# Changing a nanobody against holo-[acyl-carrier-protein] synthase

The target is a holo-[acyl-carrier-protein] synthase from the bacterial candidate phyla, an enzyme that attaches a phosphopantetheine arm to acyl carrier protein. The binder is a nanobody, a single antibody domain with three binding loops, CDR1 to CDR3.

Target sequence: MVRIGVDIVDIPRIRKAYEKYRDRFLKRVYSDAEIDYAFSRIDPFPSLAVRFAAKEAILKASGLRLPYHRIEILGRPPQVFINGRKGEGFSISLSHSSHDAVAVVIWVDTGN

Starting nanobody: EVQLVESGGGLVQAGGSLRLSCVASGIGASLYAMAWYRQPPGNERDWVATIVGDSTRYADSVKGRFTVSRDNAKNTLYLQMNSLEPEDTATYYCWDYDKKIWGQGTLVTVSS

The site on the target includes the helical residues R15, Y18, D23, L26, K27, D36, F39, S40 and P44, along with R22, R41 and I42 in loops. The nanobody meets it with all three CDRs and part of its framework. Residues are numbered sequentially along each chain, not by an antibody scheme.

All structures and binding effects here come from computation, and none is measured. Each round makes a change to the best design so far and is compared with that design.

## Round 1: A33→S

What happens when A33, in the nanobody's CDR1, becomes serine?

The design comes out ahead in the prediction. Alanine only grazes the target's Y18, whereas serine forms a hydrogen bond with it. Adding a hydroxyl with little extra bulk plausibly suits a spot beside a tyrosine. S33 is carried forward.

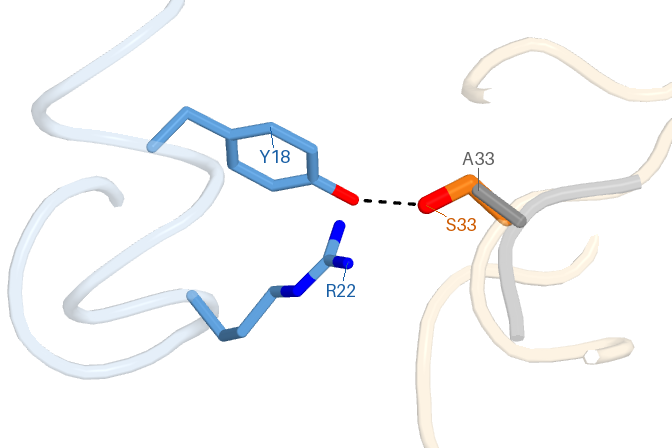
A33→S is shown with the target's Y18 and R22, the old side chain in gray, the new one in orange and target residues in blue. Each close-up shows one of several predicted models, with close polar atoms joined by dashes; the text counts only contacts that most of the models share.

## Round 2: Y32→M

Can methionine stand in for the neighboring Y32?

Predicted affinity is far lower. In the best design so far, this tyrosine rests against the target's Y18 and R22 and forms a hydrogen bond with D23. Methionine keeps only a faint contact with R22. It has neither a flat ring nor a hydroxyl, which probably accounts for the loss. Y32 stays.

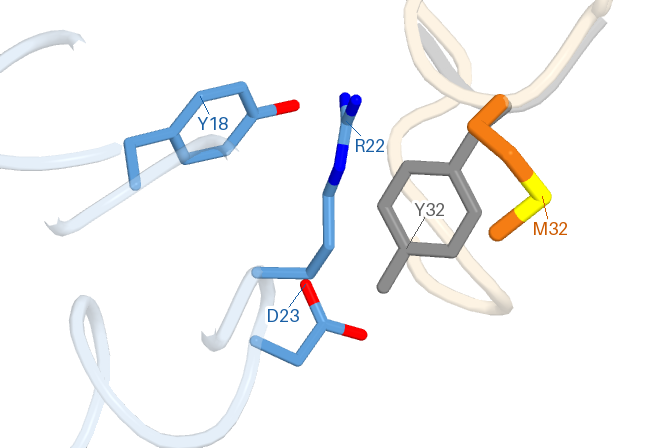
Y32→M is shown with the target's Y18, R22 and D23.

## Round 3: S33→L

How does leucine fare in place of the nanobody's S33?

It ranks far worse. Leucine gives up the hydrogen bond to the target's Y18 and packs against Y18, F39 and F45. That looks like a natural match for an aromatic patch, but the nanobody's Y32 loses its hydrogen bond to the target's D23, and its D98 loses a salt bridge to R22. The larger side chain may be pushing the surrounding interface out of place. Serine remains.

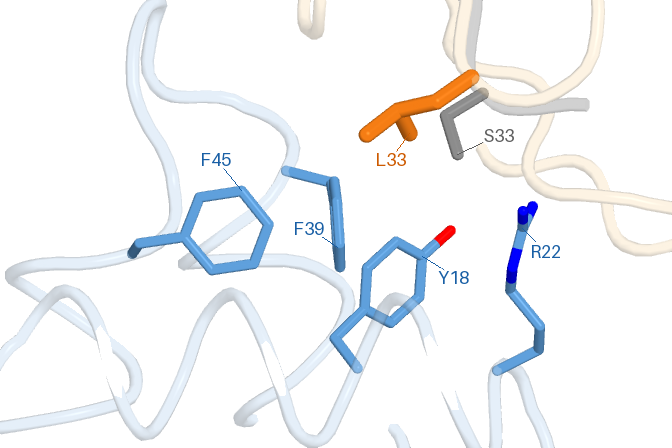
S33→L is shown with the target's Y18, R22, F39 and F45.

## Round 4: S33→M

What does the more flexible methionine do at the same position?

The change is predicted to weaken binding greatly. Like leucine, methionine trades the hydrogen bond for contact with the target's Y18, F39 and F45. This time no other contacts are lost, so the disruption seen with leucine cannot be the whole explanation. Bulk at position 33 is the likelier common cause, and S33 is kept.

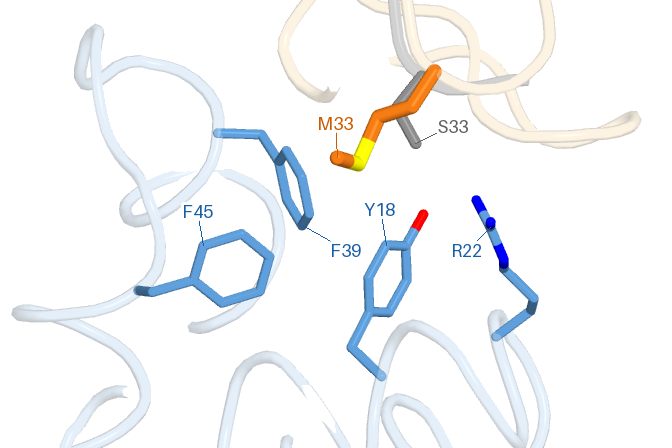
S33→M is shown with the target's Y18, R22, F39 and F45.

## Round 5: R57→S

What follows from replacing R57, in CDR2, with serine?

The new design is superior by the score. Arginine lies against the target's I35 and D36 and forms a salt bridge with D36, while serine simply touches D36. Elsewhere, the nanobody's Y32 gains a hydrogen bond to the backbone of the target's D23, and its Y97 gains one to the backbone of R41.

A salt bridge can be worth little once the cost of shedding water and immobilizing a long side chain is paid. The shorter residue may also let the rest of the nanobody settle more closely. S57 joins S33 in the best design so far.

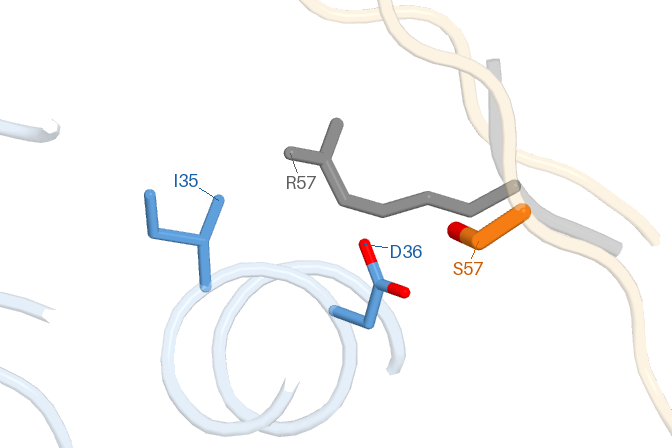
R57→S is shown with the target's I35 and D36.

## Round 6: Y32→L

How does the design respond to leucine in place of its Y32?

It comes out far behind in the prediction. Leucine still packs against the target's R22, but loses the contact with Y18 and the hydrogen bonds to D23's side chain and backbone. The nanobody's Y37 picks up a hydrogen bond to the backbone of the target's S40, and its V52 reaches Y18, without making up the difference. As with methionine, hydrophobic bulk alone seems insufficient, so tyrosine stays.

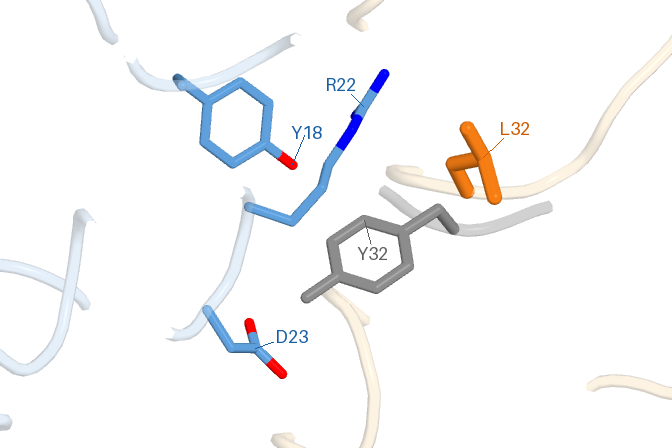
Y32→L is shown with the target's Y18, R22 and D23.

## Round 7: S33→A

What if position 33 returns to alanine, with S57 now in place?

The design ranks about the same. Alanine loses the hydrogen bond to the target's Y18 and only brushes Y18 and F39. However, the nanobody's D98 now forms a hydrogen bond with Y18, and its Y32 packs against the target's D23, which may compensate.

Serine's earlier advantage therefore seems to depend on the rest of the design. Across the variants at this position, small size is the more consistent lesson. S33 is retained.

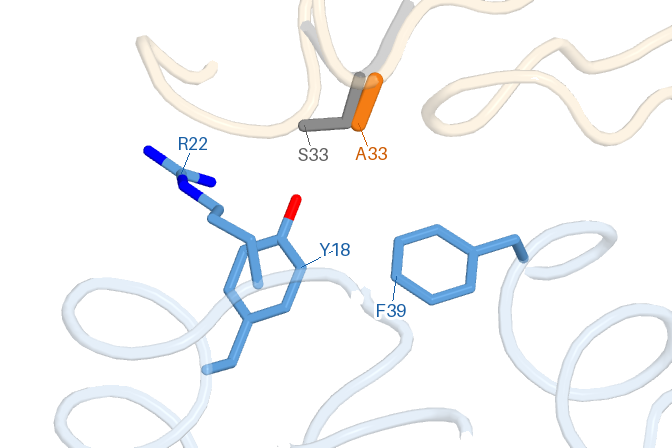
S33→A is shown with the target's Y18, R22 and F39.

## Round 8: Y97→A

What is the effect of trimming Y97, in CDR3, to alanine?

Predicted affinity is much lower. The tyrosine fits against the target's F39, I42 and P44 and forms hydrogen bonds with the backbone of F39 and R41. With alanine, the prediction finds no reliable arrangement of the complex, so new contacts cannot be described. The tyrosine appears to be an anchor, and it stays.

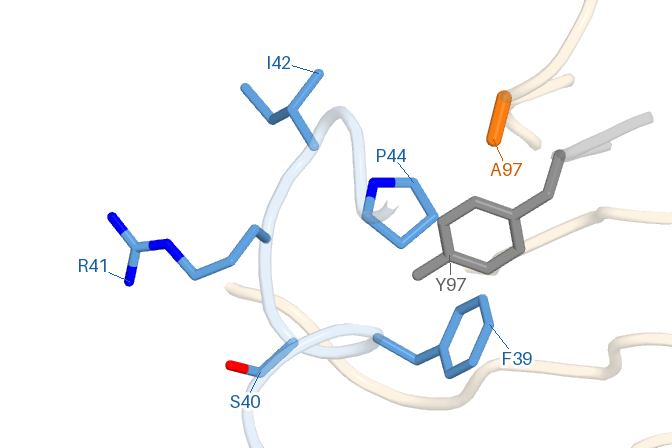
Y97→A is shown with the target's F39, S40, R41, I42 and P44.

## Round 9: V52→I

Does it matter if V52, in CDR2, grows into isoleucine?

The prediction is essentially unchanged. Both branched side chains rest on the target's F39. The nanobody's Y37 gains a hydrogen bond to the backbone of the target's S40, while its T50 stops packing against F39. Its Y32 also loses contact with the target's Y18 and the hydrogen bond to D23's backbone. An extra carbon seems tolerable but brings no clear benefit, so valine is kept.

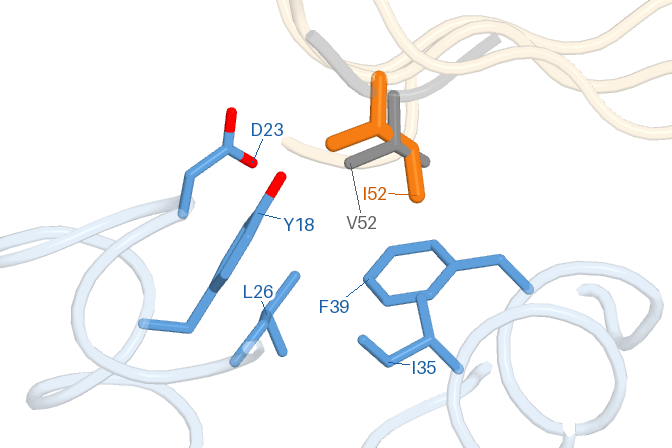
V52→I is shown with the target's Y18, D23, L26, I35 and F39.

## Round 10: V52→Y

And how does tyrosine do at the nanobody's position 52?

It is inferior by the score. The ring extends the contact from the target's F39 to L26 and I35, and the side chain forms a hydrogen bond with D36. The nanobody's Y32 loses the same contacts as in the isoleucine variant, which held level, so those losses do not explain the drop. The ring may simply be too large to sit comfortably here. V52 remains.

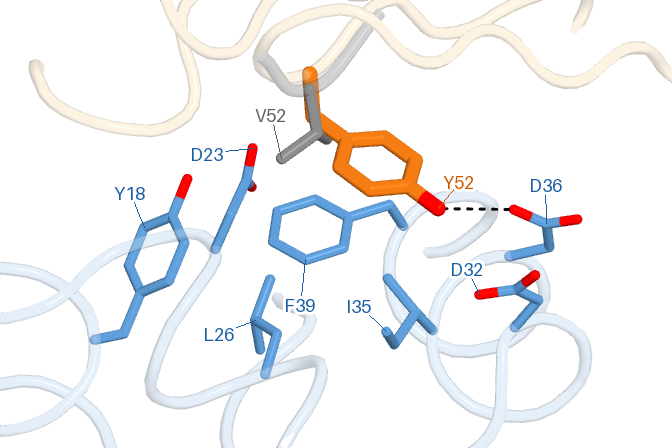
V52→Y is shown with the target's Y18, D23, L26, D32, I35, D36 and F39.

## Round 11: Y97→H

Can histidine take over from the nanobody's Y97?

This change is predicted to weaken binding. Histidine keeps the packing against the target's F39 and P44 and the hydrogen bond to F39's backbone, but no longer reaches I42 or the backbone of R41. The nanobody's K100 gains a salt bridge with the target's D43, and its S33 loses the hydrogen bond to Y18. The smaller ring seems to do part of tyrosine's job, which would explain a milder loss than with alanine. Y97 is kept.

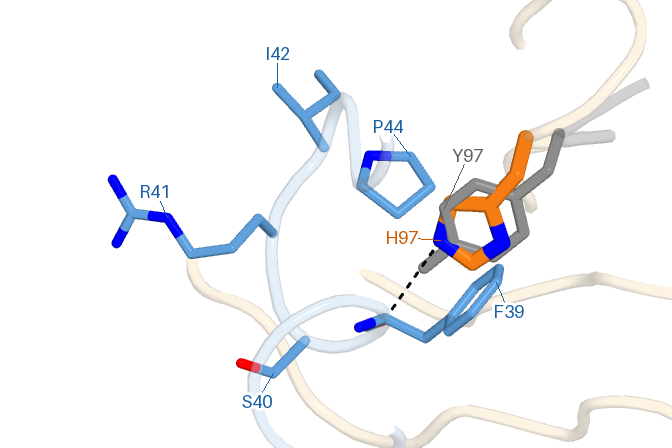
Y97→H is shown with the target's F39, S40, R41, I42 and P44.

## Round 12: Y97→N

What about asparagine at position 97?

The design ranks much worse, and no dependable pose emerges. Asparagine can form hydrogen bonds, but it is short and has no ring to lay against the target's F39, I42 and P44. Polar groups alone apparently cannot hold this part of the interface. The tyrosine stays.

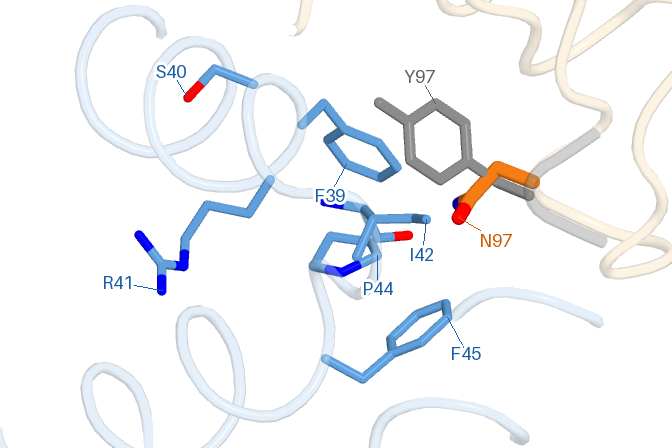
Y97→N is shown with the target's F39, S40, R41, I42, P44 and F45.

## Round 13: W95→R

What happens when W95, in CDR3, becomes arginine?

The variant falls far behind in the prediction. Tryptophan both packs against the target's I42 and forms a hydrogen bond with its backbone, and arginine keeps only the bond. The nanobody's S33 gains contact with the target's F39, and its Y37 gains hydrogen bonds to the backbone of S40 and R41. These apparently cannot replace a broad ring covering a hydrophobic side chain, and W95 is retained.

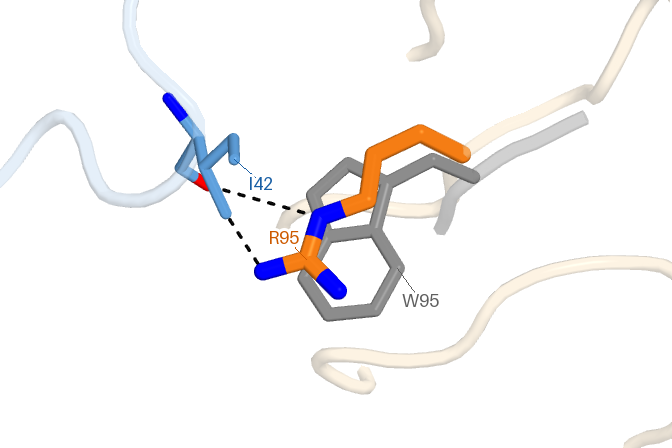
W95→R is shown with the target's I42.

## Round 14: S57→L

How does leucine compare with serine at the nanobody's position 57?

Predicted affinity is lower. Leucine keeps the contact with the target's D36 and adds one with F39, but it puts a greasy group beside a carboxylate. The nanobody's D98 also ends up near the target's E19, a like charge. Either could contribute, and with arginine also trailing serine, a small residue seems to fit best. S57 stays.

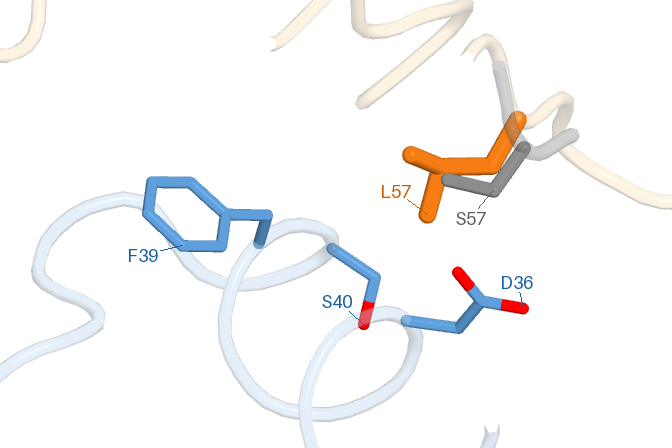
S57→L is shown with the target's D36, F39 and S40.

## Round 15: Y32→E

What does glutamate do in place of the nanobody's Y32?

It is far inferior by the score, and the complex cannot be placed with confidence. Glutamate might in principle pair with the target's R22, but it would also bring negative charge near D23. It lacks the ring that lies against Y18 and R22, as do the other replacements tried here. Y32 remains.

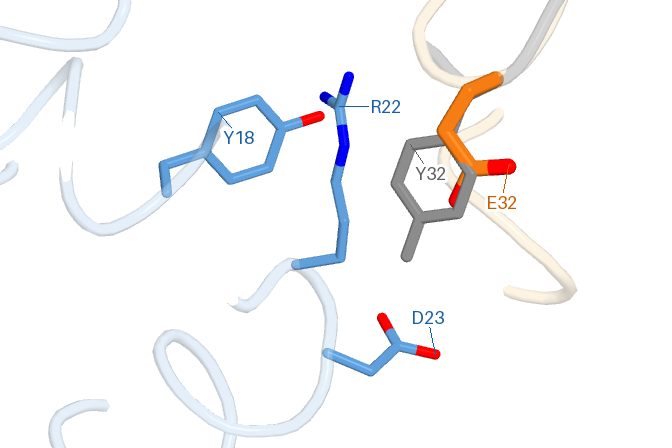
Y32→E is laid onto the earlier design's pose, with the target's Y18, R22 and D23.

## Round 16: Y97→E

How is glutamate received at the nanobody's position 97?

The change is predicted to weaken binding sharply, and it leaves no trustworthy pose. In the earlier arrangement, its charge would sit among the target's hydrophobic F39, I42 and P44, near backbone carbonyls to which a carboxylate cannot donate a hydrogen bond. As with alanine and asparagine, the missing ring is probably central. Y97 is kept.

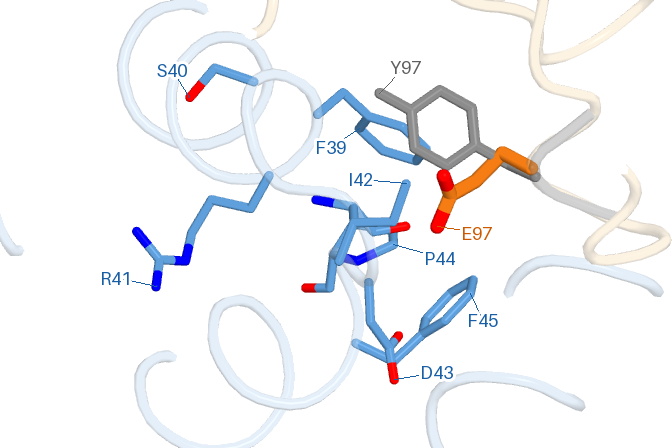
Y97→E is laid onto the earlier design's pose, with the target's F39, S40, R41, I42, D43, P44 and F45.

## Round 17: V52→F

What comes of putting phenylalanine at the nanobody's position 52?

It ranks far worse. Where valine touches the target's F39, phenylalanine also reaches L26 and I35, and the nanobody's Y32 again loses its contacts with Y18 and D23's backbone. The result fits the idea that a ring crowds this spot. Tyrosine's hydrogen bond to the target's D36, which phenylalanine lacks, may have softened the same penalty. Valine stays.

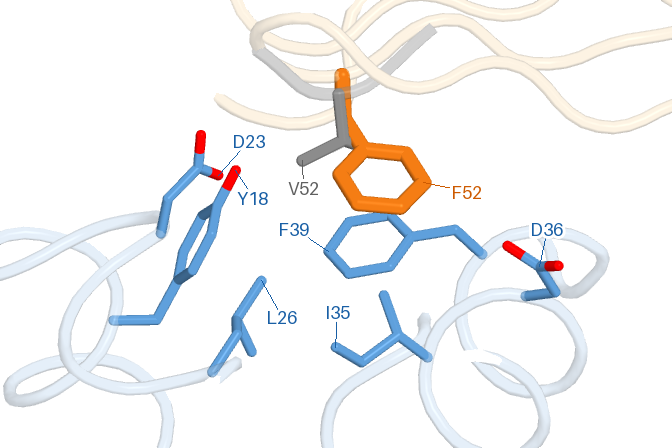
V52→F is shown with the target's Y18, D23, L26, I35, D36 and F39.

## Round 18: W95→D

How does the design fare with aspartate in place of its W95?

Predicted affinity is far lower, with no convincing model of the complex. Aspartate is too short and polar to cover the target's I42, and it cannot donate a hydrogen bond to that residue's backbone. Together with the arginine result, this suggests that the large hydrophobic ring matters. W95 is retained.

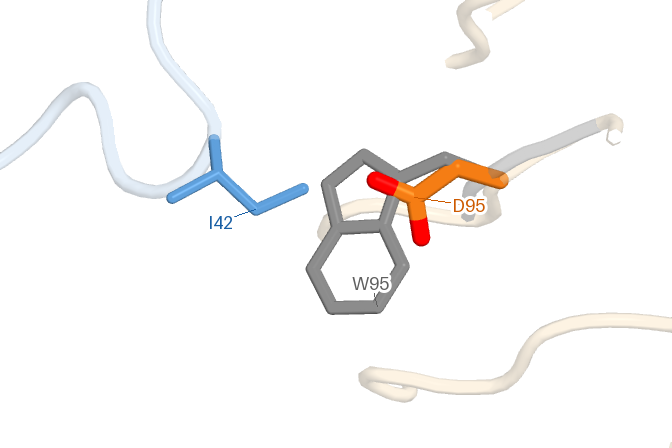
W95→D is laid onto the earlier design's pose, with the target's I42.

## The resulting design

Which design is best overall?

It is the one from round 5, carrying A33→S and R57→S. It ranks far better than the starting nanobody, and its interface is predicted with confidence.

Final nanobody: EVQLVESGGGLVQAGGSLRLSCVASGIGASLYSMAWYRQPPGNERDWVATIVGDSTSYADSVKGRFTVSRDNAKNTLYLQMNSLEPEDTATYYCWDYDKKIWGQGTLVTVSS

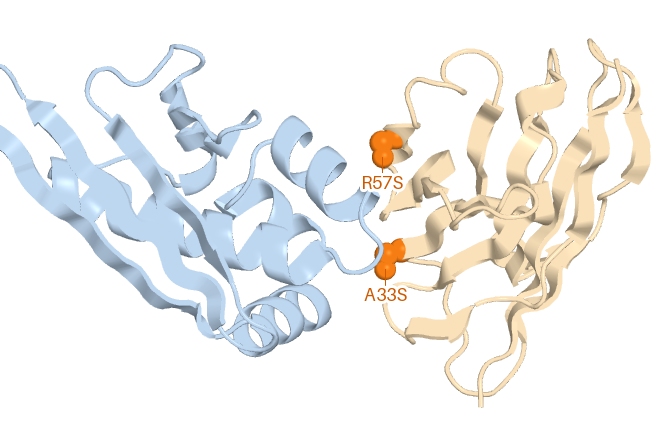
The whole final complex is shown with the target in pale blue, the nanobody in pale orange and the side chains that differ from the start as orange spheres.

## What the target wants

What do the predictions favor in a binder for this site?

They favor aromatic side chains that both pack and form hydrogen bonds. The nanobody's Y97 covers the target's F39, I42 and P44 while bonding to the nearby backbone, W95 does both jobs at I42, and Y32 lies against Y18 and R22 while bonding to D23. Every replacement tried at these positions ranks worse. In the model, the nanobody's Y37, W47, T50 and W102 add support around the target's F39, S40 and I42, and its D98 pairs with R22, though none of these is varied.

Around those anchors, the predictions favor modest size: serine or alanine at 33, valine or isoleucine at 52, and serine at 57. They disfavor large hydrophobic residues at 33, rings at 52, arginine or leucine at 57, and the aliphatic, charged or small polar substitutes tried for the anchors. An added contact or a salt bridge does not by itself mean higher predicted affinity.